Researcher: The target is the HTH-type transcriptional regulator MT1864/Rv1816-like C-terminal domain-containing protein from Bradyrhizobium.

Target sequence: MNTDINVGHLFSSPWERKLANDIVAELERCSGEKRSSIDEMRRFLAIKGYRDLLGRLQAACEGKRSFEALRAAAHAMRWYALERPAMSAATFRTPTTDTAEWREALESLRMFMTQILSECGLRGTAADDALRILRSLVRGFVLHEVMDSFFDTPSYDECYESAIEMFIAGLPILARTNLKVANSEGGDSRDCAVSSQK

Starting minibinder: GKSKKIKKIAKELIKKLKNNEFKSAQEAIEFIKKSAVDFDSPEDAFDQMLDVFDEEGVSPKSVVAAFLVVADQNGDSS

Predicted starting complex, target first:
């Protein structure tokens, strides 16, 4: 491959360079991608991204349940985003076209994570909300970690541990909020929420 | 018409990339946008340039990366 073009001039921030370099590397690993459109390349990265992440989560959580599995998953998500930023970033895109393959990849990840969250006492919309919060936390944290934006932080590892523990500590609040919504729909879930997570 | 215009634009894009004339990914995308006003988007215009990149022996991957990085920064990664 001719590499006459210097990409460093196009990307000024550490995040931009890390992301761009990983995008190029992922596209080079995919030998049949000549003449693919930009939209096709985005979708490819997203599908591979969900599948690779799921594999990493399954490995990290093997033999673990509930909060132990949730902590292991959160750590695997951080390392995945640091190691494969192109695929990780691609998993935050909304669907672009009617591909069942993309939807299946996303749904497989969702089902795996919401099963773990159910073991932690979150069901229905509370589990979905918790997953959105966790993924948003990981994405924001990793962006700042790569940019080294938290000047004087004593340790990104320690800071991330604190973030996970704050997230876990907050889960009972989220469960109560969504129980109130479920009760307004005619369900008698109040008793379950009162007795849980305390 | 469009085929000839696209080949001219693509060769100029490749020349500018080789000479490091763009200071950012956004500048490279704006060049495509300004040069190919007849297209629905700069992405569509660039898709039409891929054969020229292949003919010139230049990888298009750096420009693909430019589009994807800019989309990530502009909230298109939600």
């Amino acid at each position: 491959m001719n590499t006459d073009i210097n990409v460093g001039h196009l990307f000024s921030s550490p995040w931009e360079r890390k992301l761009a370099n990983d995008i190029v590397a992922e596209l080079e690993r995919c030998s049949g991608e000549k003449r693919s459109s930009i939209d096709e390349m985005r979708r490819f990265l997203a599908i591979k991204g969900y599948r690779d992440l799921l594999g990493r989560l399954q490995a990290a959580c093997e033999g673990k349940r509930s909060f132990e599995a949730l902590r292991a998953a959160a750590h695997a998500m951080r390392w995945y985003a640091l190691e494969r930023p192109a695929m990780s970033a691609a998993t935050f895109r909304t669907p672009t076209t009617d591909t069942a393959e993309w939807r299946e990849a996303l749904e497989s990840l969702r089902m795996f994570m919401t099963q773990i969250l159910s073991e932690c006492g979150l069901r229905g919309t509370a589990a979905d909300d918790a997953l959105r919060i966790l993924r948003s936390l990981v994405r924001g944290f990793v962006l700042h970690e790569v940019m080294d934006s938290f000047f004087d932080t004593p340790s990104y590892d320690e800071c991330y541990e604190s973030a996970i523990e704050m997230f876990i500590a907050g889960l009972p609040i989220l469960a109560r909020t969504n129980l109130k919504v479920a009760n307004s729909e005619g369900g008698d879930s109040r008793d379950c929420a009162v007795s849980s997570q305390k | 018409g469009k085929s000839k215009k696209i080949k001219k634009i693509a060769k100029e894009l490749i020349k500018k990339l080789k000479n490091n004339e763009f200071k950012s990914a956004q500048e490279a995308i704006e060049f495509i946008k300004k040069s190919a006003v007849d297209f629905d988007s700069p992405e569509d215009a660039f898709d039409q340039m891929l054969d020229v990149f292949d003919e010139e022996g230049v990888s298009p991957k750096s420009v693909v990366a430019a589009f994807l990085v800019v989309a990530d920064q502009n909230g298109d990664s939600s």

Modeller: All structures and binding effects here are computed, not measured.

Researcher: What do S59N and S77D do to the binder?

Modeller: They are predicted to be neutral. Both loop serines only graze the target. Asn59 gains a hydrogen bond to target Glu28, while Asp77 merely brushes target Arg93 and Thr94. The starting design remains the parent.

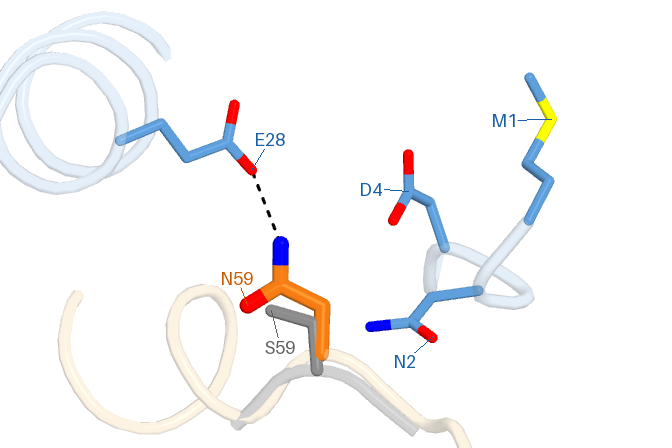
S59N near target Glu28, with the old side chain gray, the new one orange and target residues blue. The close-ups each come from a single predicted structure, whose polar contacts are dashed; the description keeps to bonds found in a majority of the models.

Researcher: And L17I with K61Y?

Modeller: This mutant is expected to enhance affinity and becomes the parent. In binder helix 4, Tyr61 keeps the lysine's contacts with target Val24, Leu27 and Glu28 and adds Met41. An aromatic ring plausibly suits this largely hydrophobic patch. In helix 1, Ile17 loses the leucine's contact with target Ile5, but the swaps' contributions cannot be separated.

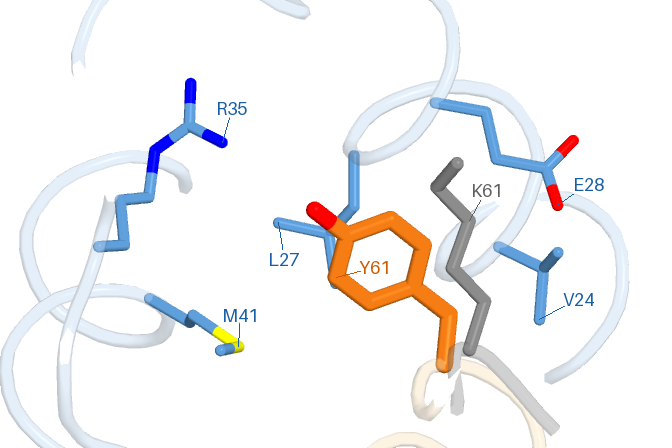
K61Y with target Val24, Leu27, Glu28 and Met41.

Researcher: How about F22W with V64A?

Modeller: The calculation strongly disfavors them, so the parent stays. No reliable binding arrangement emerges. In the parent, Val64 in helix 4 rests against target Leu27 and Met41, and loop residue Phe22 skims target His9 and Leu10. Alanine may leave a gap, or tryptophan may be too bulky.

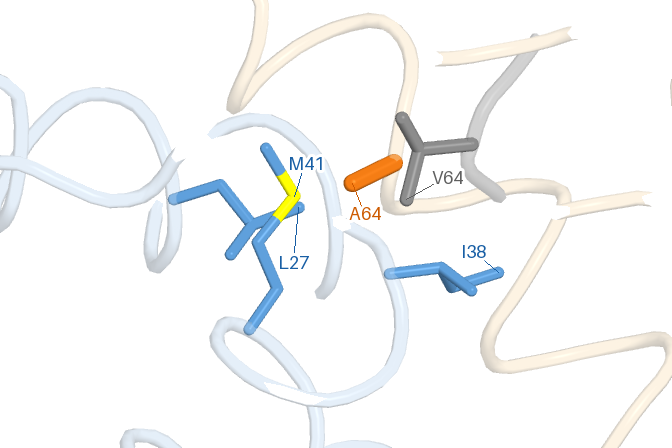
V64A beside target Leu27, Ile38 and Met41.

Researcher: What about S62K with S77D?

Modeller: The pair is predicted to be beneficial and gives the new parent. Ser62 in helix 4 makes only glancing contacts, whereas the longer Lys62 lies along target Ile5, Asn6 and Val7. Asp77 turns simple contact with target Arg93 into a salt bridge. S77D brought neither that bridge nor a gain alongside S59N, so any benefit from it seems to depend on context.

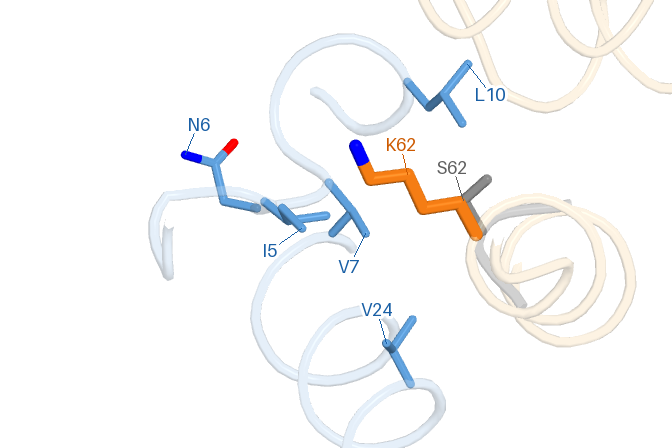
S62K beside target Ile5, Asn6 and Val7.

Researcher: What happens with Q73R and S78N?

Modeller: Predicted affinity hardly moves, and the parent is kept. In helix 4, Arg73 replaces the glutamine's hydrogen bond to target Glu16 with a salt bridge, perhaps an even trade once the cost of shedding water is paid. The binder's last residue, 78, makes no lasting contact either way.

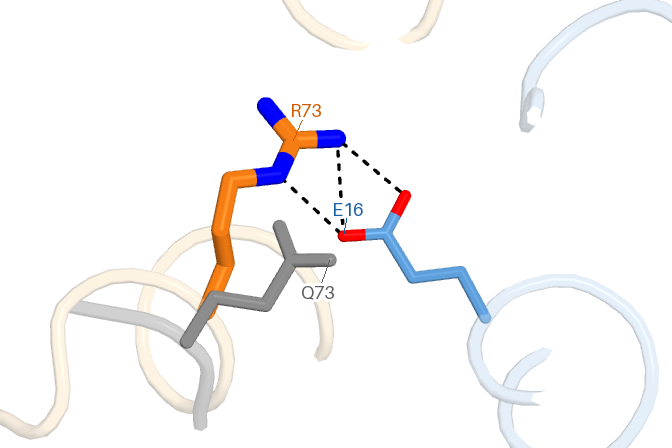
Q73R facing target Glu16.

Researcher: And D47N with S78N?

Modeller: The calculation has no preference, so neither is adopted. Like the aspartate, Asn47 in helix 3 touches target Ser37 and hydrogen bonds to the backbone of target Ile38, suggesting that the charge is dispensable. Asn78 just brushes target Phe92.

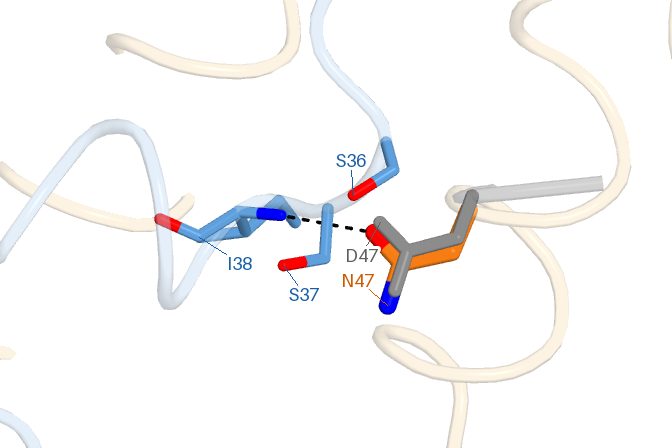
D47N beside target Ser36, Ser37 and Ile38.

Researcher: How do A28K and F46I fare?

Modeller: They are expected to reduce affinity sharply and are dropped. Ile46 in helix 3 still meets target Ile38, as the phenylalanine did. Lys28 in helix 2 grazes target Leu10, like the alanine, and also Ile5. Elsewhere, binder Val64 loses target Leu27, and binder Asp72 loses its hydrogen bond to target Trp15. The binder may sit differently, but the local contacts do not explain why.

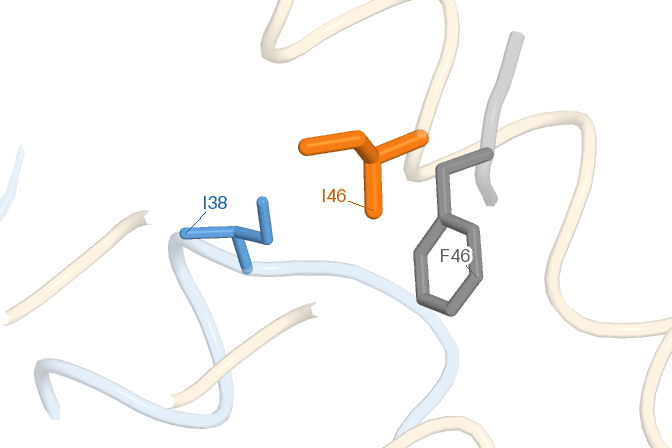
F46I against target Ile38.

Researcher: What about E43K with S78N?

Modeller: That mutant is predicted to be neutral, leaving the parent in place. Lys43 in helix 3 keeps the contact with target Ile38 and forms a salt bridge with target Asp39, but sits near the target's positive Arg42. Attraction and repulsion may cancel. Asn78 has no stable contact.

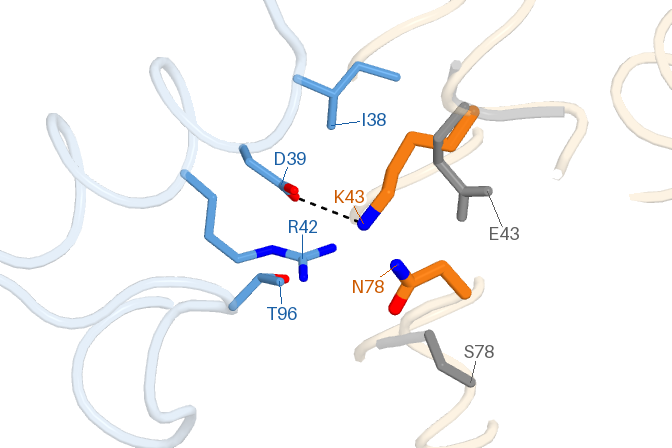
E43K and S78N with target Ile38, Asp39, Arg42 and Thr96.

Researcher: And D47N with V70A?

Modeller: The calculation disfavors this pair, and it is set aside. Asn47 again preserves the aspartate's contacts, and its earlier neutral showing points to V70A. Neither side chain at 70 steadily touches the target, yet nearby binder Asp72 loses target Trp15 and Leu19. Val70 may support helix 4 from within the binder.

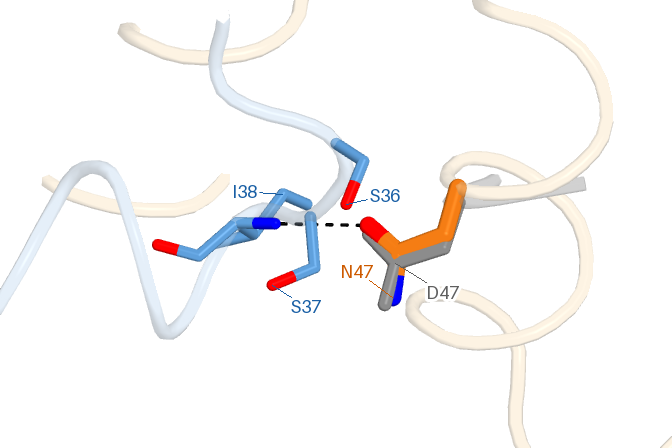
D47N near target Ser37 and Ile38.

Researcher: What do V64S and A66L do?

Modeller: Predicted affinity falls, so the parent stands. Both lie in helix 4. Leu66 reaches target Val7, Leu10 and Phe11, where alanine only skimmed Phe11. Ser64 keeps target Met41 but loses Leu27, and binder Tyr61 and Ala65 lose target Val24 and Ile23, respectively. A small polar residue probably suits this hydrophobic surface poorly, though the leucine could also displace the helix.

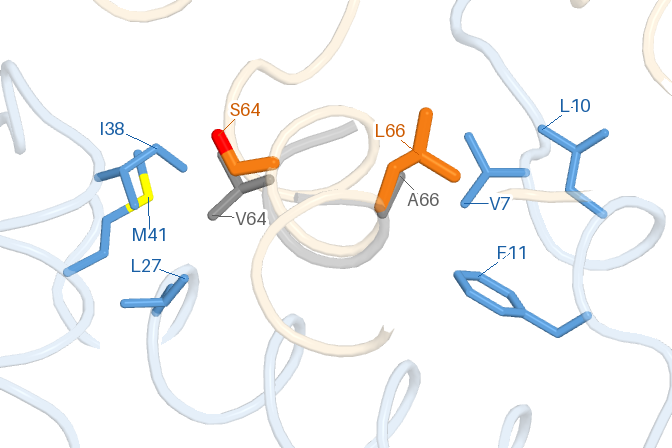
V64S and A66L with target Val7, Leu10, Phe11, Leu27 and Met41.

Researcher: And V64S with E43K?

Modeller: This is predicted to be severely deleterious and is not kept. Ser64 again loses target Leu27. Lys43 pairs with target Asp39 near Arg42, but it and binder Phe67 both lose target Ile38. Since E43K was tolerated with S78N, V64S is the likelier cause.

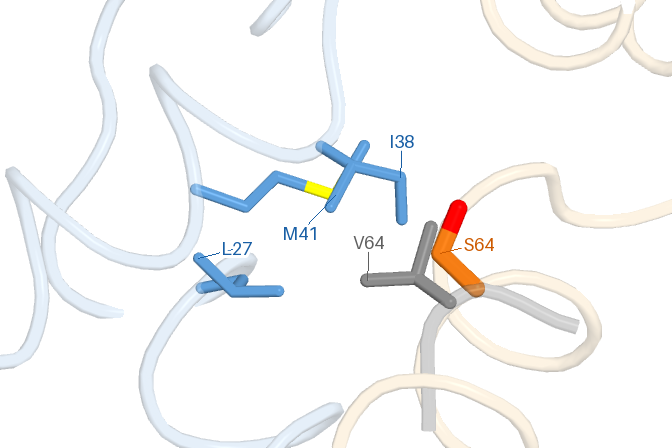
V64S beside target Leu27, Ile38 and Met41.

Researcher: How about N20S with F67H?

Modeller: A large drop in affinity is expected, and the parent is retained. Loop residue 20 still touches target His9. His67 in helix 4 stays against target Ile38 and adds a hydrogen bond to target Arg42, but binder Leu50 and Val64 lose target Met41 and Leu27, respectively. The more polar ring may unsettle the hydrophobic packing, although N20S could contribute.

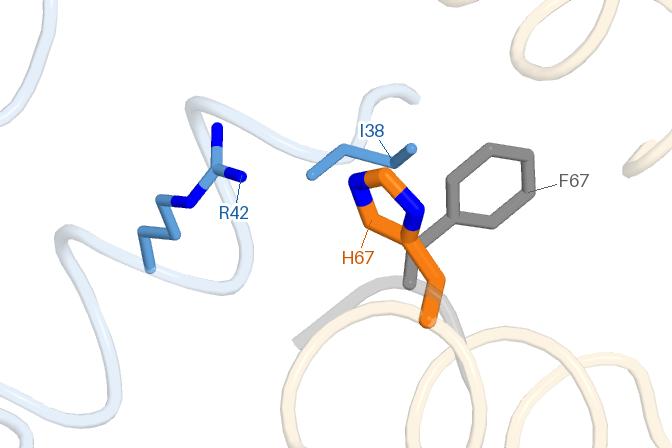
F67H with target Ile38 and Arg42.

Researcher: What about A71W with D76N?

Modeller: They are heavily disfavored by the calculation and are discarded. Ala71 in helix 4 only skirts target Arg42 and Arg93, whereas Trp71 presses against target Ile38 and Arg42. Binder Ala25, Val64 and Asp72 all lose contacts, so the large ring may push the binder out of position. Loop residue 76 grazes target Arg93 either way, though losing its negative charge might also matter.

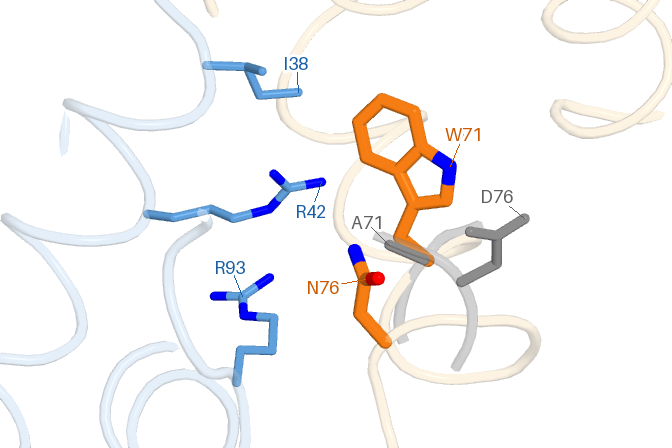
A71W and D76N with target Ile38, Arg42 and Arg93.

Researcher: And S59A with Q73M?

Modeller: The pair is predicted to be highly deleterious, so the parent carries on. No trustworthy complex is obtained. Neither new side chain can reproduce the parent's hydrogen bonds, from Ser59 to target Glu28 and from Gln73 to target Glu16. Either swap, or both, could be responsible.

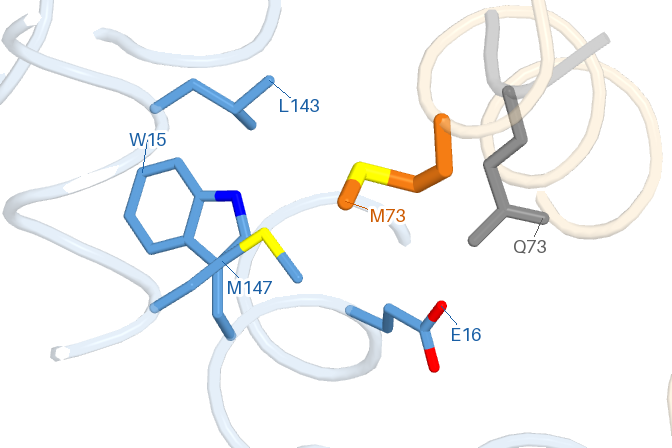
Q73M with target Trp15, Glu16, Leu143 and Met147.

Researcher: What happens with D47N and Q73A?

Modeller: Affinity is expected to stay about the same, and the parent is unchanged. Asn47 keeps the usual contacts, while Ala73 gives up the hydrogen bond to target Glu16. That bond therefore seems dispensable, so the previous loss more likely involves S59A or the methionine itself.

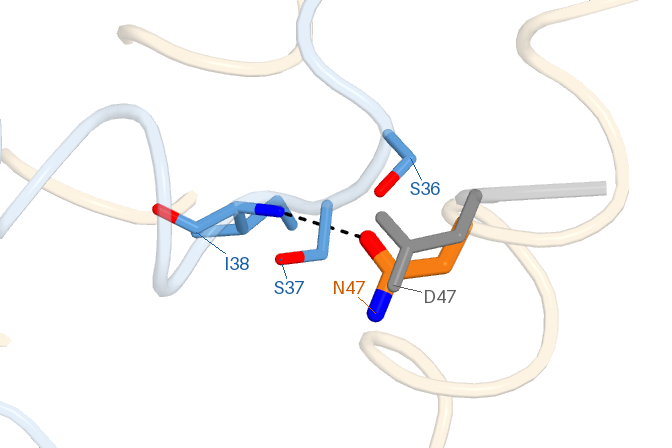
D47N next to target Ser37 and Ile38.

Researcher: Which design is best overall?

Modeller: The one carrying L17I, K61Y, S62K and S77D. It is strongly favored over the start, with a confidently predicted interface.

Final sequence: GKSKKIKKIAKELIKKIKNNEFKSAQEAIEFIKKSAVDFDSPEDAFDQMLDVFDEEGVSPYKVVAAFLVVADQNGDDS

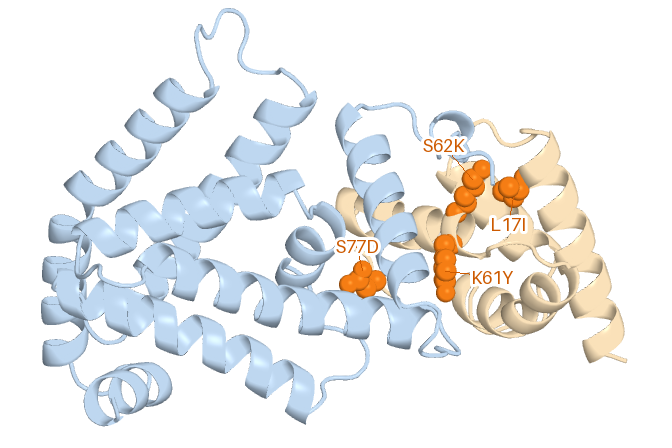
The final complex, with the target pale blue, the binder pale orange and side chains that differ from the start as orange spheres.

Researcher: What does this target want from a binder?

Modeller: The predictions favor a helix 4 that fits the target's hydrophobic surface closely: an aromatic Tyr61 and nonpolar Val64 at target Leu27 and Met41, with Ala65, Leu68 and Val69 over target Leu19, Ala20 and Ile23. Binder Phe46 and Phe67 cover target Ile38, and the long Lys62 reaches the target's N-terminal loop.

Polar contacts surround this core. Binder Ala25 bonds backbone to backbone with target Leu10, Ser59 bonds to target Glu28, and the acidic Asp72 and Asp77 pair with target Arg139 and Arg93, respectively. Position 47 accepts aspartate or asparagine, and 43, 73 and 78 tolerate some variation.

The predictions argue against a smaller or polar residue at 64 and against trimming Val70. More tentatively, since these swaps came only in pairs, they discourage bulk at 71, replacing either phenylalanine at target Ile38, and removing the polar group at 59. An added hydrogen bond or salt bridge does not guarantee a predicted gain, especially when existing packing is lost.